Client: What is the target, and where does the binder sit on it?

Consultant: It is a cupin type-2 domain-containing protein from Candidatus Microthrix parvicella, or possibly one domain of it. The site is mostly strands and loops, and the binder, a helical miniprotein of 93 residues, meets it mainly with its first helix. All structures and outcomes here are computed, with no experiment behind them.

Client: Here is the target sequence: MDEHSGEIEPGTVIDMAGEVIGLSASHGEACLMAHGSGPPVRLEGHTIGLGSLTADSMPPHSGEMHPDGDEVLITVSGVIDVDLELDSGTRTVRVGPGQALVVPKGVWHLIRLVEPGQVVNITPGPRGEHRPLAPIPG

And the starting binder, our initial reference: SEKRGRRLRTRFEVAYYRIDGLLYWIEMGPPTPQRREYIAQLEQAIDAAEAALEELEAASEAGEAPLTEEEVREYRAALRRARETLRRVQEQL

Modelled complex:
Amino acid sequence: MDEHSGEIEPGTVIDMAGEVIGLSASHGEACLMAHGSGPPVRLEGHTIGLGSLTADSMPPHSGEMHPDGDEVLITVSGVIDVDLELDSGTRTVRVGPGQALVVPKGVWHLIRLVEPGQVVNITPGPRGEHRPLAPIPG
Amino acid sequence: SEKRGRRLRTRFEVAYYRIDGLLYWIEMGPPTPQRREYIAQLEQAIDAAEAALEELEAASEAGEAPLTEEEVREYRAALRRARETLRRVQEQL
Repeated sequence: MDEHSGEIEPGTVIDMAGEVIGLSASHGEACLMAHGSGPPVRLEGHTIGLGSLTADSMPPHSGEMHPDGDEVLITVSGVIDVDLELDSGTRTVRVGPGQALVVPKGVWHLIRLVEPGQVVNITPGPRGEHRPLAPIPG
Repeated sequence: SEKRGRRLRTRFEVAYYRIDGLLYWIEMGPPTPQRREYIAQLEQAIDAAEAALEELEAASEAGEAPLTEEEVREYRAALRRARETLRRVQEQL
């Protein structure tokens, strides 16, 4: 009967601390993706993650860009600044609770922490590019 | 079924695209504890992608999923390259 490969069993409450929700572009179906301490998981479509941002938990890069579509960042709690590298120059925008930012396809951006909190990311995939942090000695 | 084919495709995609992310982060030069962890995850992702591709190929032969011979060649070539890189970075530990 209905063996739901790649589907989330109805009634499952998802703990976003270790899980990412994938939304497939081709069928609009949701799937659950486990995520550890490594890079964000991706698929063709969008992924929805919840990041708990503190001074000690910021991503190990100095910028990112998503070539496959627009990204939406939603601040649930805390405050972030986002530097956007636009054709007109770098613009910094502040995103507080209940606010969202659309990062356009192809735009390099950097999230900077202002106040610790939680941010939802709705991120296009499957590709993504990052700038490294300053060179690591040794 | 078509649903089973989509499930297999998603399993393959998740593992396959995780490989690219891990390779990118390994190349960024993380501290040794994180580098070891990412390399372990890379091996797991390659294994999962290869297993899922085998199942997806069988599903395609059964008419349950679209998958061309060209796609299979490209995926297998990419997985071979990823495994060669895995061996190299494991040697650096």

The binder's Tyr17 hydrogen-bonds to the target's Glu44 and rests against Pro126, while its Met28 touches the target's Pro132. Does Tyr17Phe/Met28Arg improve binding?

Consultant: No, predicted binding is worse, and the mutant has no reliable pose. Phenylalanine lacks the hydroxyl for that hydrogen bond, but the arginine could also be responsible.

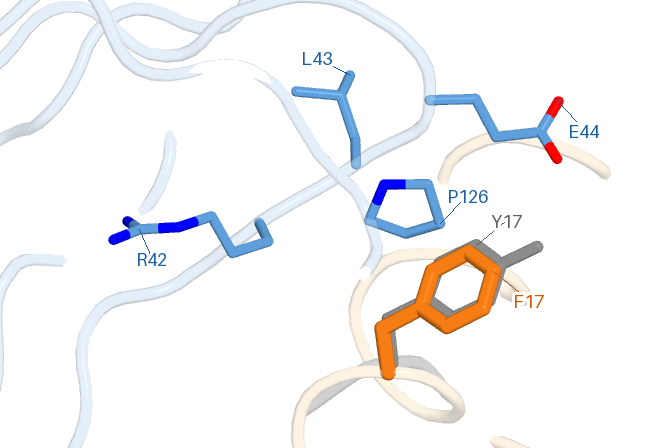
Tyr17Phe near Glu44 and Pro126, with the old side chain in gray, the new one in orange and target residues in blue. The close-ups each come from a single predicted structure, whose polar contacts are dashed; some don't hold up in repeat predictions, and the text doesn't count them.

Client: The binder's Thr10 lies against the target's Cys31. What happens with Thr10Ile?

Consultant: Predicted binding stays about level, so the reference stands. Isoleucine also reaches the target's Ser24, but binder Arg6 stops packing against Glu29 and binder Met28 leaves Pro132, which may cancel the gain.

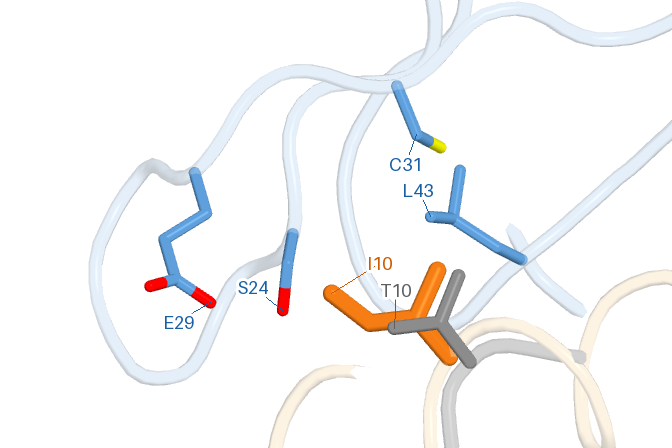
Thr10Ile with the target's Ser24, Glu29, Cys31 and Leu43.

Client: Binder Arg6 leans on the target's His27 and forms a salt bridge with Glu29. Binder Glu13 sits against the target's Glu44, a like charge. Does Arg6Lys/Glu13Phe make the association less stable?

Consultant: Yes, it is predicted to be less stable, with no dependable pose. Lysine may bridge less well, or phenylalanine may suit an acidic neighbour poorly; the two cannot be separated.

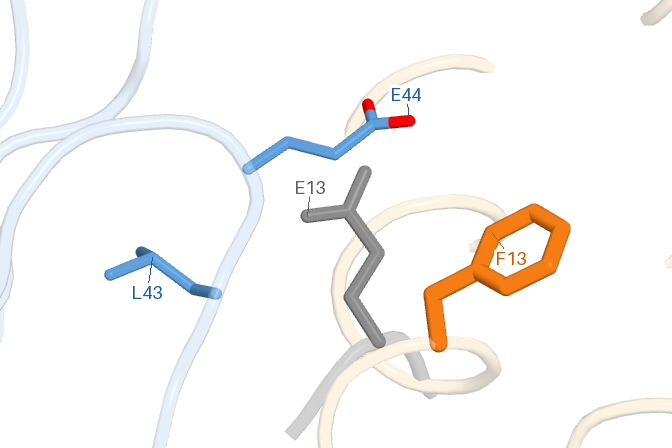
Glu13Phe beside the target's Leu43 and Glu44.

Client: Binder Lys3 forms a salt bridge with the target's Glu7, and binder Leu22 rests on Pro39. Which way does affinity move with Lys3Thr/Leu22Met?

Consultant: Downward, in the prediction, and the binder cannot be placed with confidence. Threonine cannot make that salt bridge, though the methionine may contribute too.

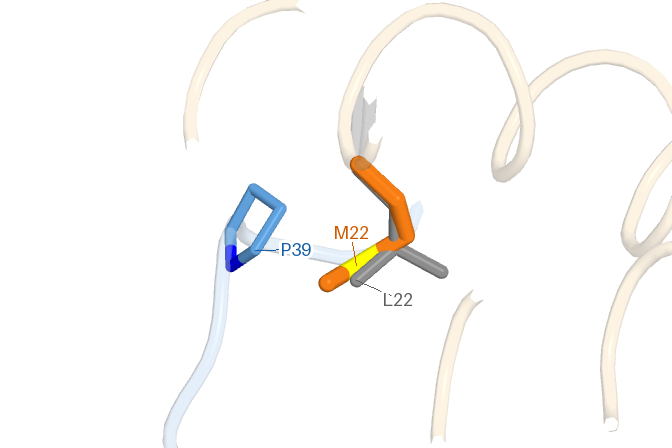
Leu22Met beside the target's Pro39.

Client: Binder Trp25 covers the target's Gly38, Pro39, Pro40 and Pro60. Is Trp25Tyr a good or bad idea for binding?

Consultant: Neither, really; modelled binding holds steady, and tryptophan stays. Tyrosine keeps all but Pro40, so a smaller aromatic ring seems adequate. Some other contacts lapse, including binder Tyr24's hydrogen bond to the target's His130 backbone.

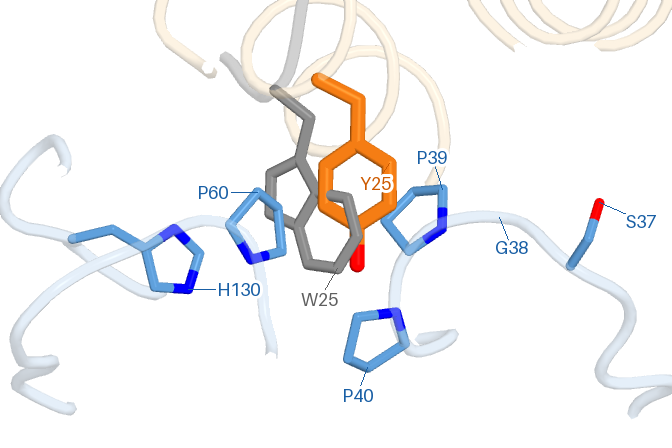
Trp25Tyr with the target's Gly38, Pro39, Pro40 and Pro60.

Client: Pro31, in a binder loop, has no lasting contact with the target. Does Pro31Gly improve binding?

Consultant: No, it is predicted to be roughly neutral and is not kept. Glycine makes no steady contact either. Binder Arg9 gains a salt bridge to the target's Glu44, and binder Thr10 a hydrogen bond to His27, without evident benefit.

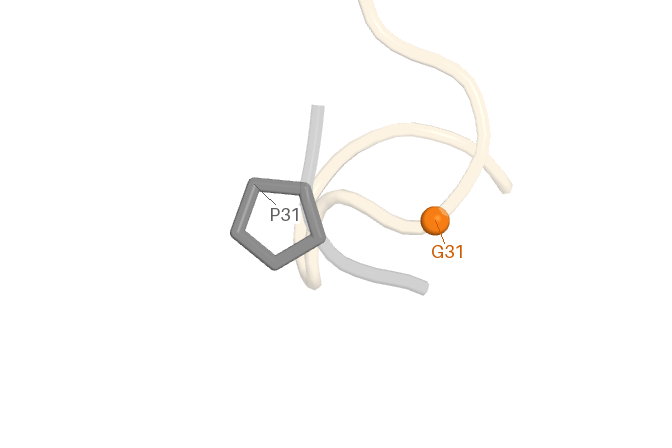
Pro31Gly, with the old binder laid onto the new pose and no target residue close enough to draw.

Client: Binder Glu13 still faces the target's Glu44, while Gln92, in the binder's third helix, makes no regular contact. What happens with Glu13Asp/Gln92Asn?

Consultant: Binding probably deteriorates, and no trustworthy pose emerges. Aspartate keeps the like charge, and both new residues favor helices less than the old ones, so either could matter.

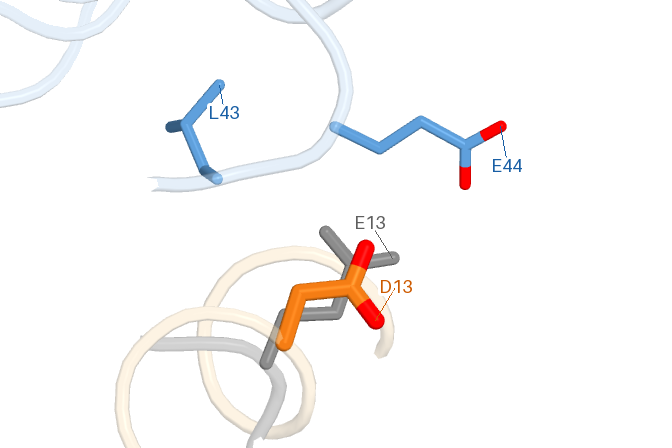
Glu13Asp beside the target's Leu43 and Glu44.

Client: At that same position against the target's Glu44, does Glu13Gln make the association less stable?

Consultant: No, the computed association becomes more stable, and this mutant becomes the reference. Gln13 still packs against Glu44 and now hydrogen-bonds to both its side chain and its backbone. The likely reason is that an amide keeps glutamate's reach while replacing repulsion with a hydrogen-bond donor.

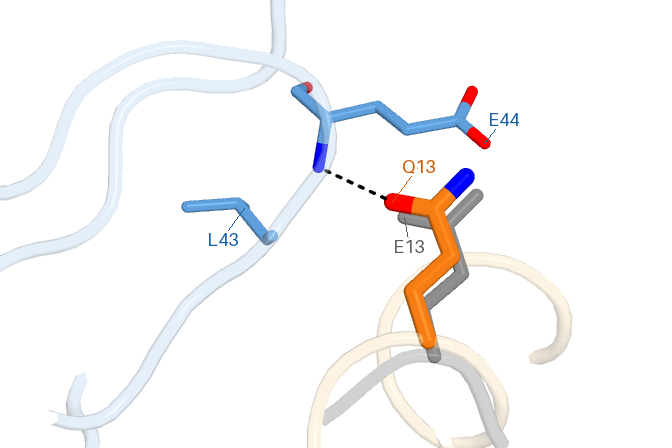
Glu13Gln beside the target's Leu43 and Glu44.

Client: In this reference, binder Arg18 only grazes the target's Gly38, Pro39 and Val41, and binder Leu23 has no steady contact. Where does affinity go with Arg18Tyr/Leu23Ile?

Consultant: Upward, by prediction, and both changes join the reference. Tyr18 settles against Pro39 and Val41, nonpolar residues that plausibly suit a broad ring. Ile23 stays off the target, which points toward tyrosine, although neither change is tested alone.

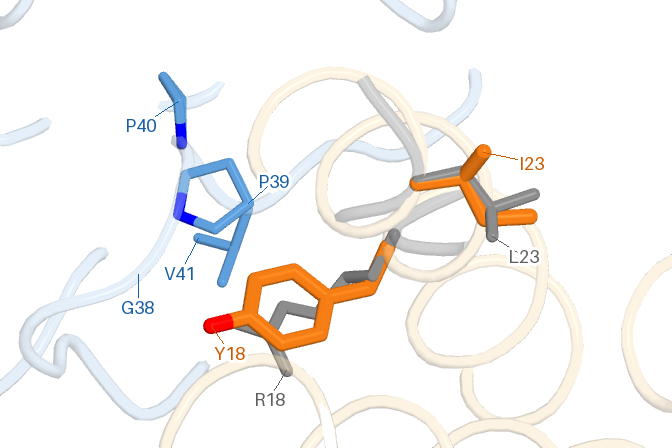
Arg18Tyr/Leu23Ile with the target's Gly38, Pro39, Pro40 and Val41.

Client: With binder Tyr18 now on the target's Pro39 and Val41, is Tyr18Leu a good or bad idea?

Consultant: A bad one; predicted binding drops. Leucine keeps Pro39 but loses Val41. Being nonpolar is apparently not enough, and the side chain has to span both.

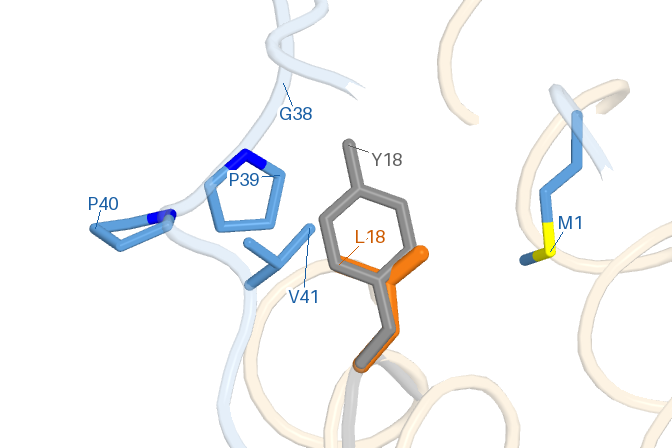
Tyr18Leu with the target's Pro39, Pro40 and Val41.

Client: Binder Leu22 rests on the target's Pro39. Does Leu22Met by itself improve binding?

Consultant: No, it makes predicted binding worse. Methionine still lies on Pro39, so the contacts do not explain the loss. Leucine's branched tip may simply fit better than a flexible chain.

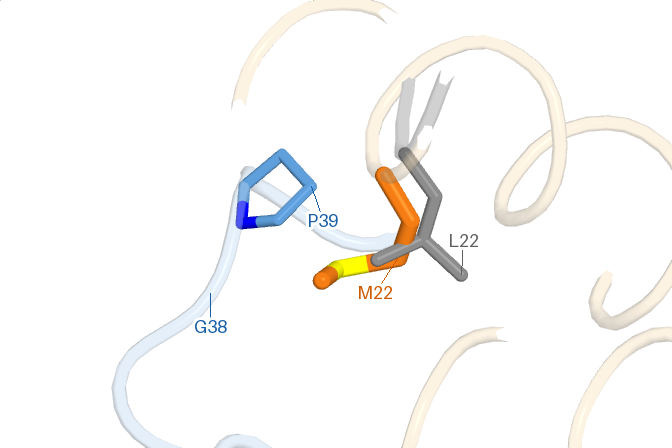
Leu22Met with the target's Gly38 and Pro39.

Client: Binder Arg11 brushes the target's Met1, and binder Tyr18 covers Pro39 and Val41. What happens with Arg11Gln/Tyr18Glu?

Consultant: Binding is predicted to deteriorate sharply. Neither new residue holds a contact with the target. Replacing a ring with a carboxylate at a nonpolar patch is the likelier cause, but Gln11 may share in it.

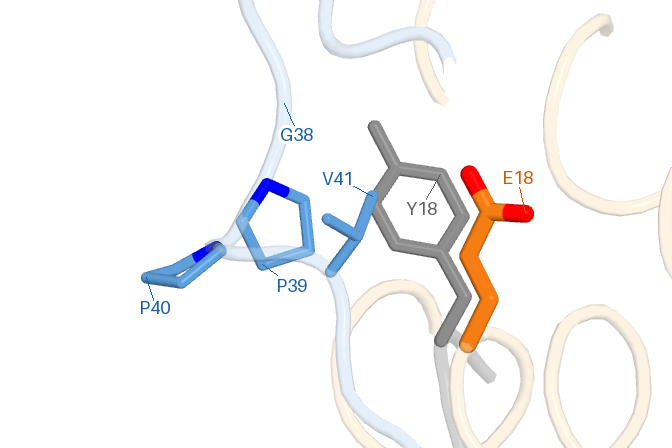
Tyr18Glu with the target's Gly38, Pro39, Pro40 and Val41.

Client: Binder Thr10 now only skims the target's Cys31 and Leu43. Does Thr10Ile make the association less stable in this background?

Consultant: No, it is predicted to become more stable, and this is the new reference. Ile10 packs against Ser24 and Cys31, while binder Arg7 trades its salt bridge with the target's Glu7 for a hydrogen bond to the Ala30 backbone. The larger nonpolar side chain probably fills space that threonine leaves open. Since the same change is neutral in the starting binder, its value seems to depend on the surrounding interface.

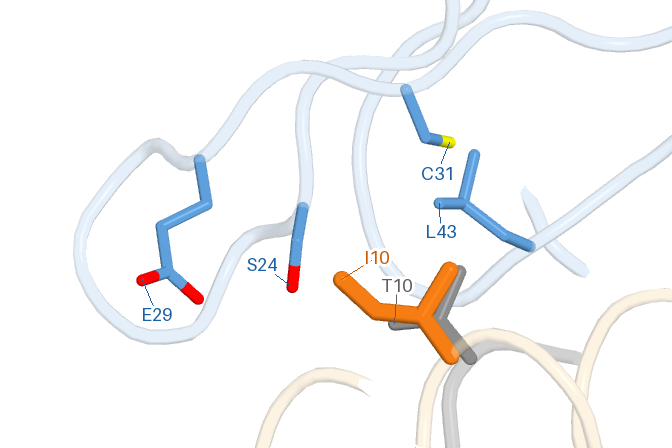
Thr10Ile with the target's Ser24, Glu29, Cys31 and Leu43.

Client: Binder Arg6 lies along the target's His27 and Glu29, pairing with the latter's charge. Which direction does affinity take with Arg6Ile?

Consultant: Downward, as modelled. Isoleucine touches both residues but cannot form the salt bridge. Binder Arg7 picks up bridges to Glu7 and Glu29 and loses its Ala30 hydrogen bond, while binder Lys3 loses its bridge to Glu7. That reshuffling apparently fails to compensate.

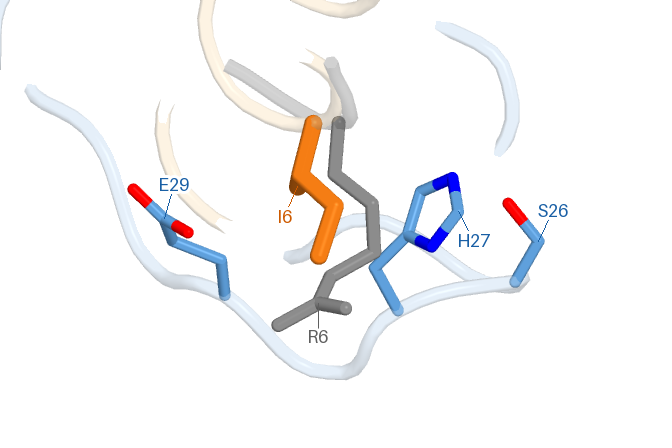
Arg6Ile with the target's Ser26, His27 and Glu29.

Client: And Arg6Leu, replacing that same arginine on the target's His27 and Glu29: good idea or bad?

Consultant: Bad; computed binding falls. Leucine touches only Glu29, and binder Arg7 again loses its bond to Ala30. Both nonpolar replacements suggest that the position needs arginine's charge as well as its packing.

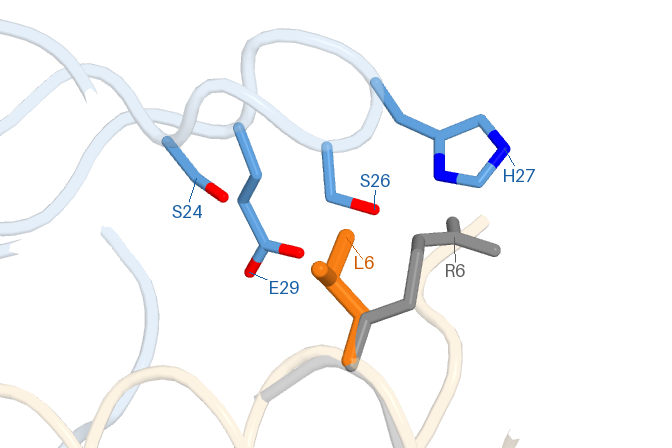
Arg6Leu with the target's Ser24, Ser26, His27 and Glu29.

Client: In the current reference, binder Arg11 rests against the target's His4. Does Arg11Lys improve binding?

Consultant: No, the prediction is roughly neutral, so arginine remains. Lysine leaves His4 and just brushes Ser5, suggesting that the His4 contact contributes little.

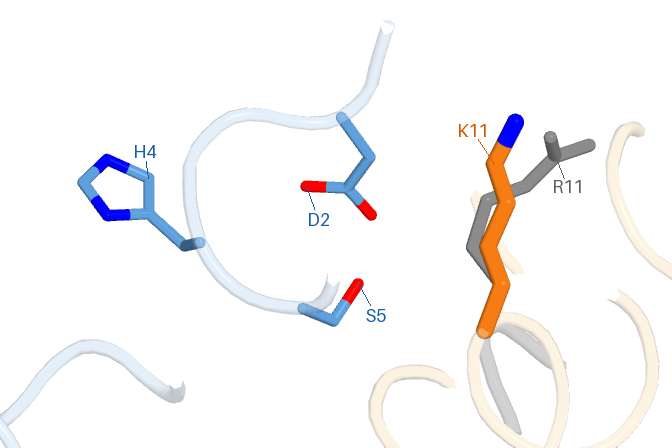
Arg11Lys with the target's Asp2, His4 and Ser5.

Client: Binder Leu22 is still against the target's Pro39. What happens with Leu22Val?

Consultant: Predicted binding deteriorates greatly, and no convincing pose remains. Valine is shorter and less suited to a helix. Taken with the methionine result, this suggests that leucine's particular length and shape matter.

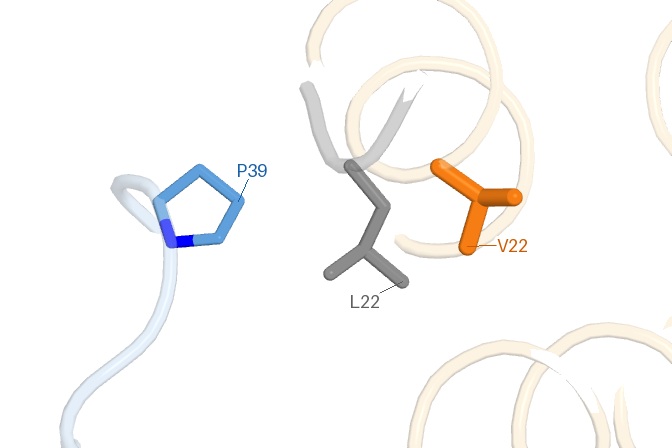
Leu22Val near the target's Pro39, with the mutant laid onto the earlier design's pose.

Client: Binder Trp25 now lies over the target's Gly38 and Pro39. Does Trp25Val make the association less stable?

Consultant: Yes, far less stable in the prediction. Valine scarcely reaches Pro39. Further along the helix, binder Ile10 loses Ser24 and Cys31, and Arg7 swaps Ala30 for Glu7. Since tyrosine is tolerated in the starting binder, a broad ring here probably helps seat the whole helix.

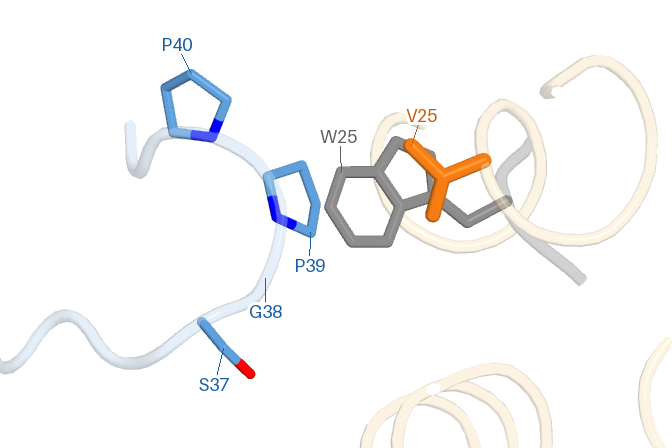
Trp25Val with the target's Ser37, Gly38, Pro39 and Pro40.

Client: Which design comes out best overall?

Consultant: The one carrying Thr10Ile/Glu13Gln/Arg18Tyr/Leu23Ile. It has a confidently modelled interface and is predicted to bind far better than the start.

Its sequence is: SEKRGRRLRIRFQVAYYYIDGLIYWIEMGPPTPQRREYIAQLEQAIDAAEAALEELEAASEAGEAPLTEEEVREYRAALRRARETLRRVQEQL

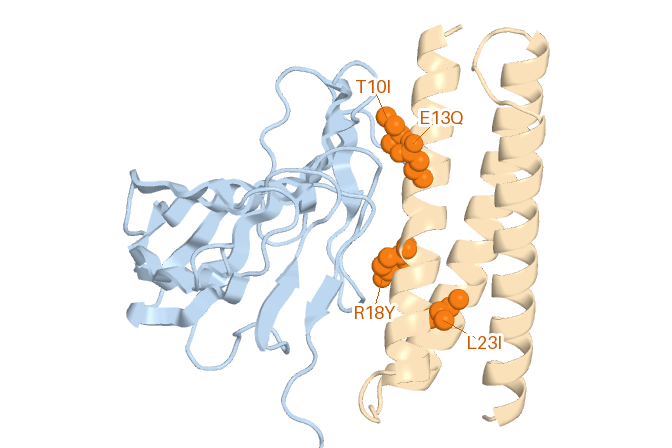
The final complex, with the target in pale blue, the binder in pale orange and the side chains that differ from the start as orange spheres.

Client: So what does this target want from a binder?

Consultant: The predictions favor one helix combining nonpolar packing with a few well-placed polar groups. Over the target's loop from Gly38 to Val41, they favor tyrosine at binder position 18, leucine at 22, and tryptophan or perhaps tyrosine at 25. Against the target's Ser24 and Cys31, they favor isoleucine at 10, at least once the changes at 13, 18 and 23 are present.

The target's acidic residues call for complementary partners: arginine at binder position 6 for Glu29, and glutamine at 13 for Glu44. Binder Lys3 on Glu7, Arg7 on the Gly6 and Ala30 backbones, Val14 on Met33, Tyr17 on Glu44 and Pro126, and Tyr38 on the Ser37 backbone also contribute contacts, though none is changed alone. Position 11 accepts either arginine or lysine.

The predictions argue against an acid facing Glu44, a nonpolar residue at 6, methionine or valine at 22, and swapping the rings at 18 and 25 for smaller aliphatic side chains. An acid at 18 is probably best avoided too.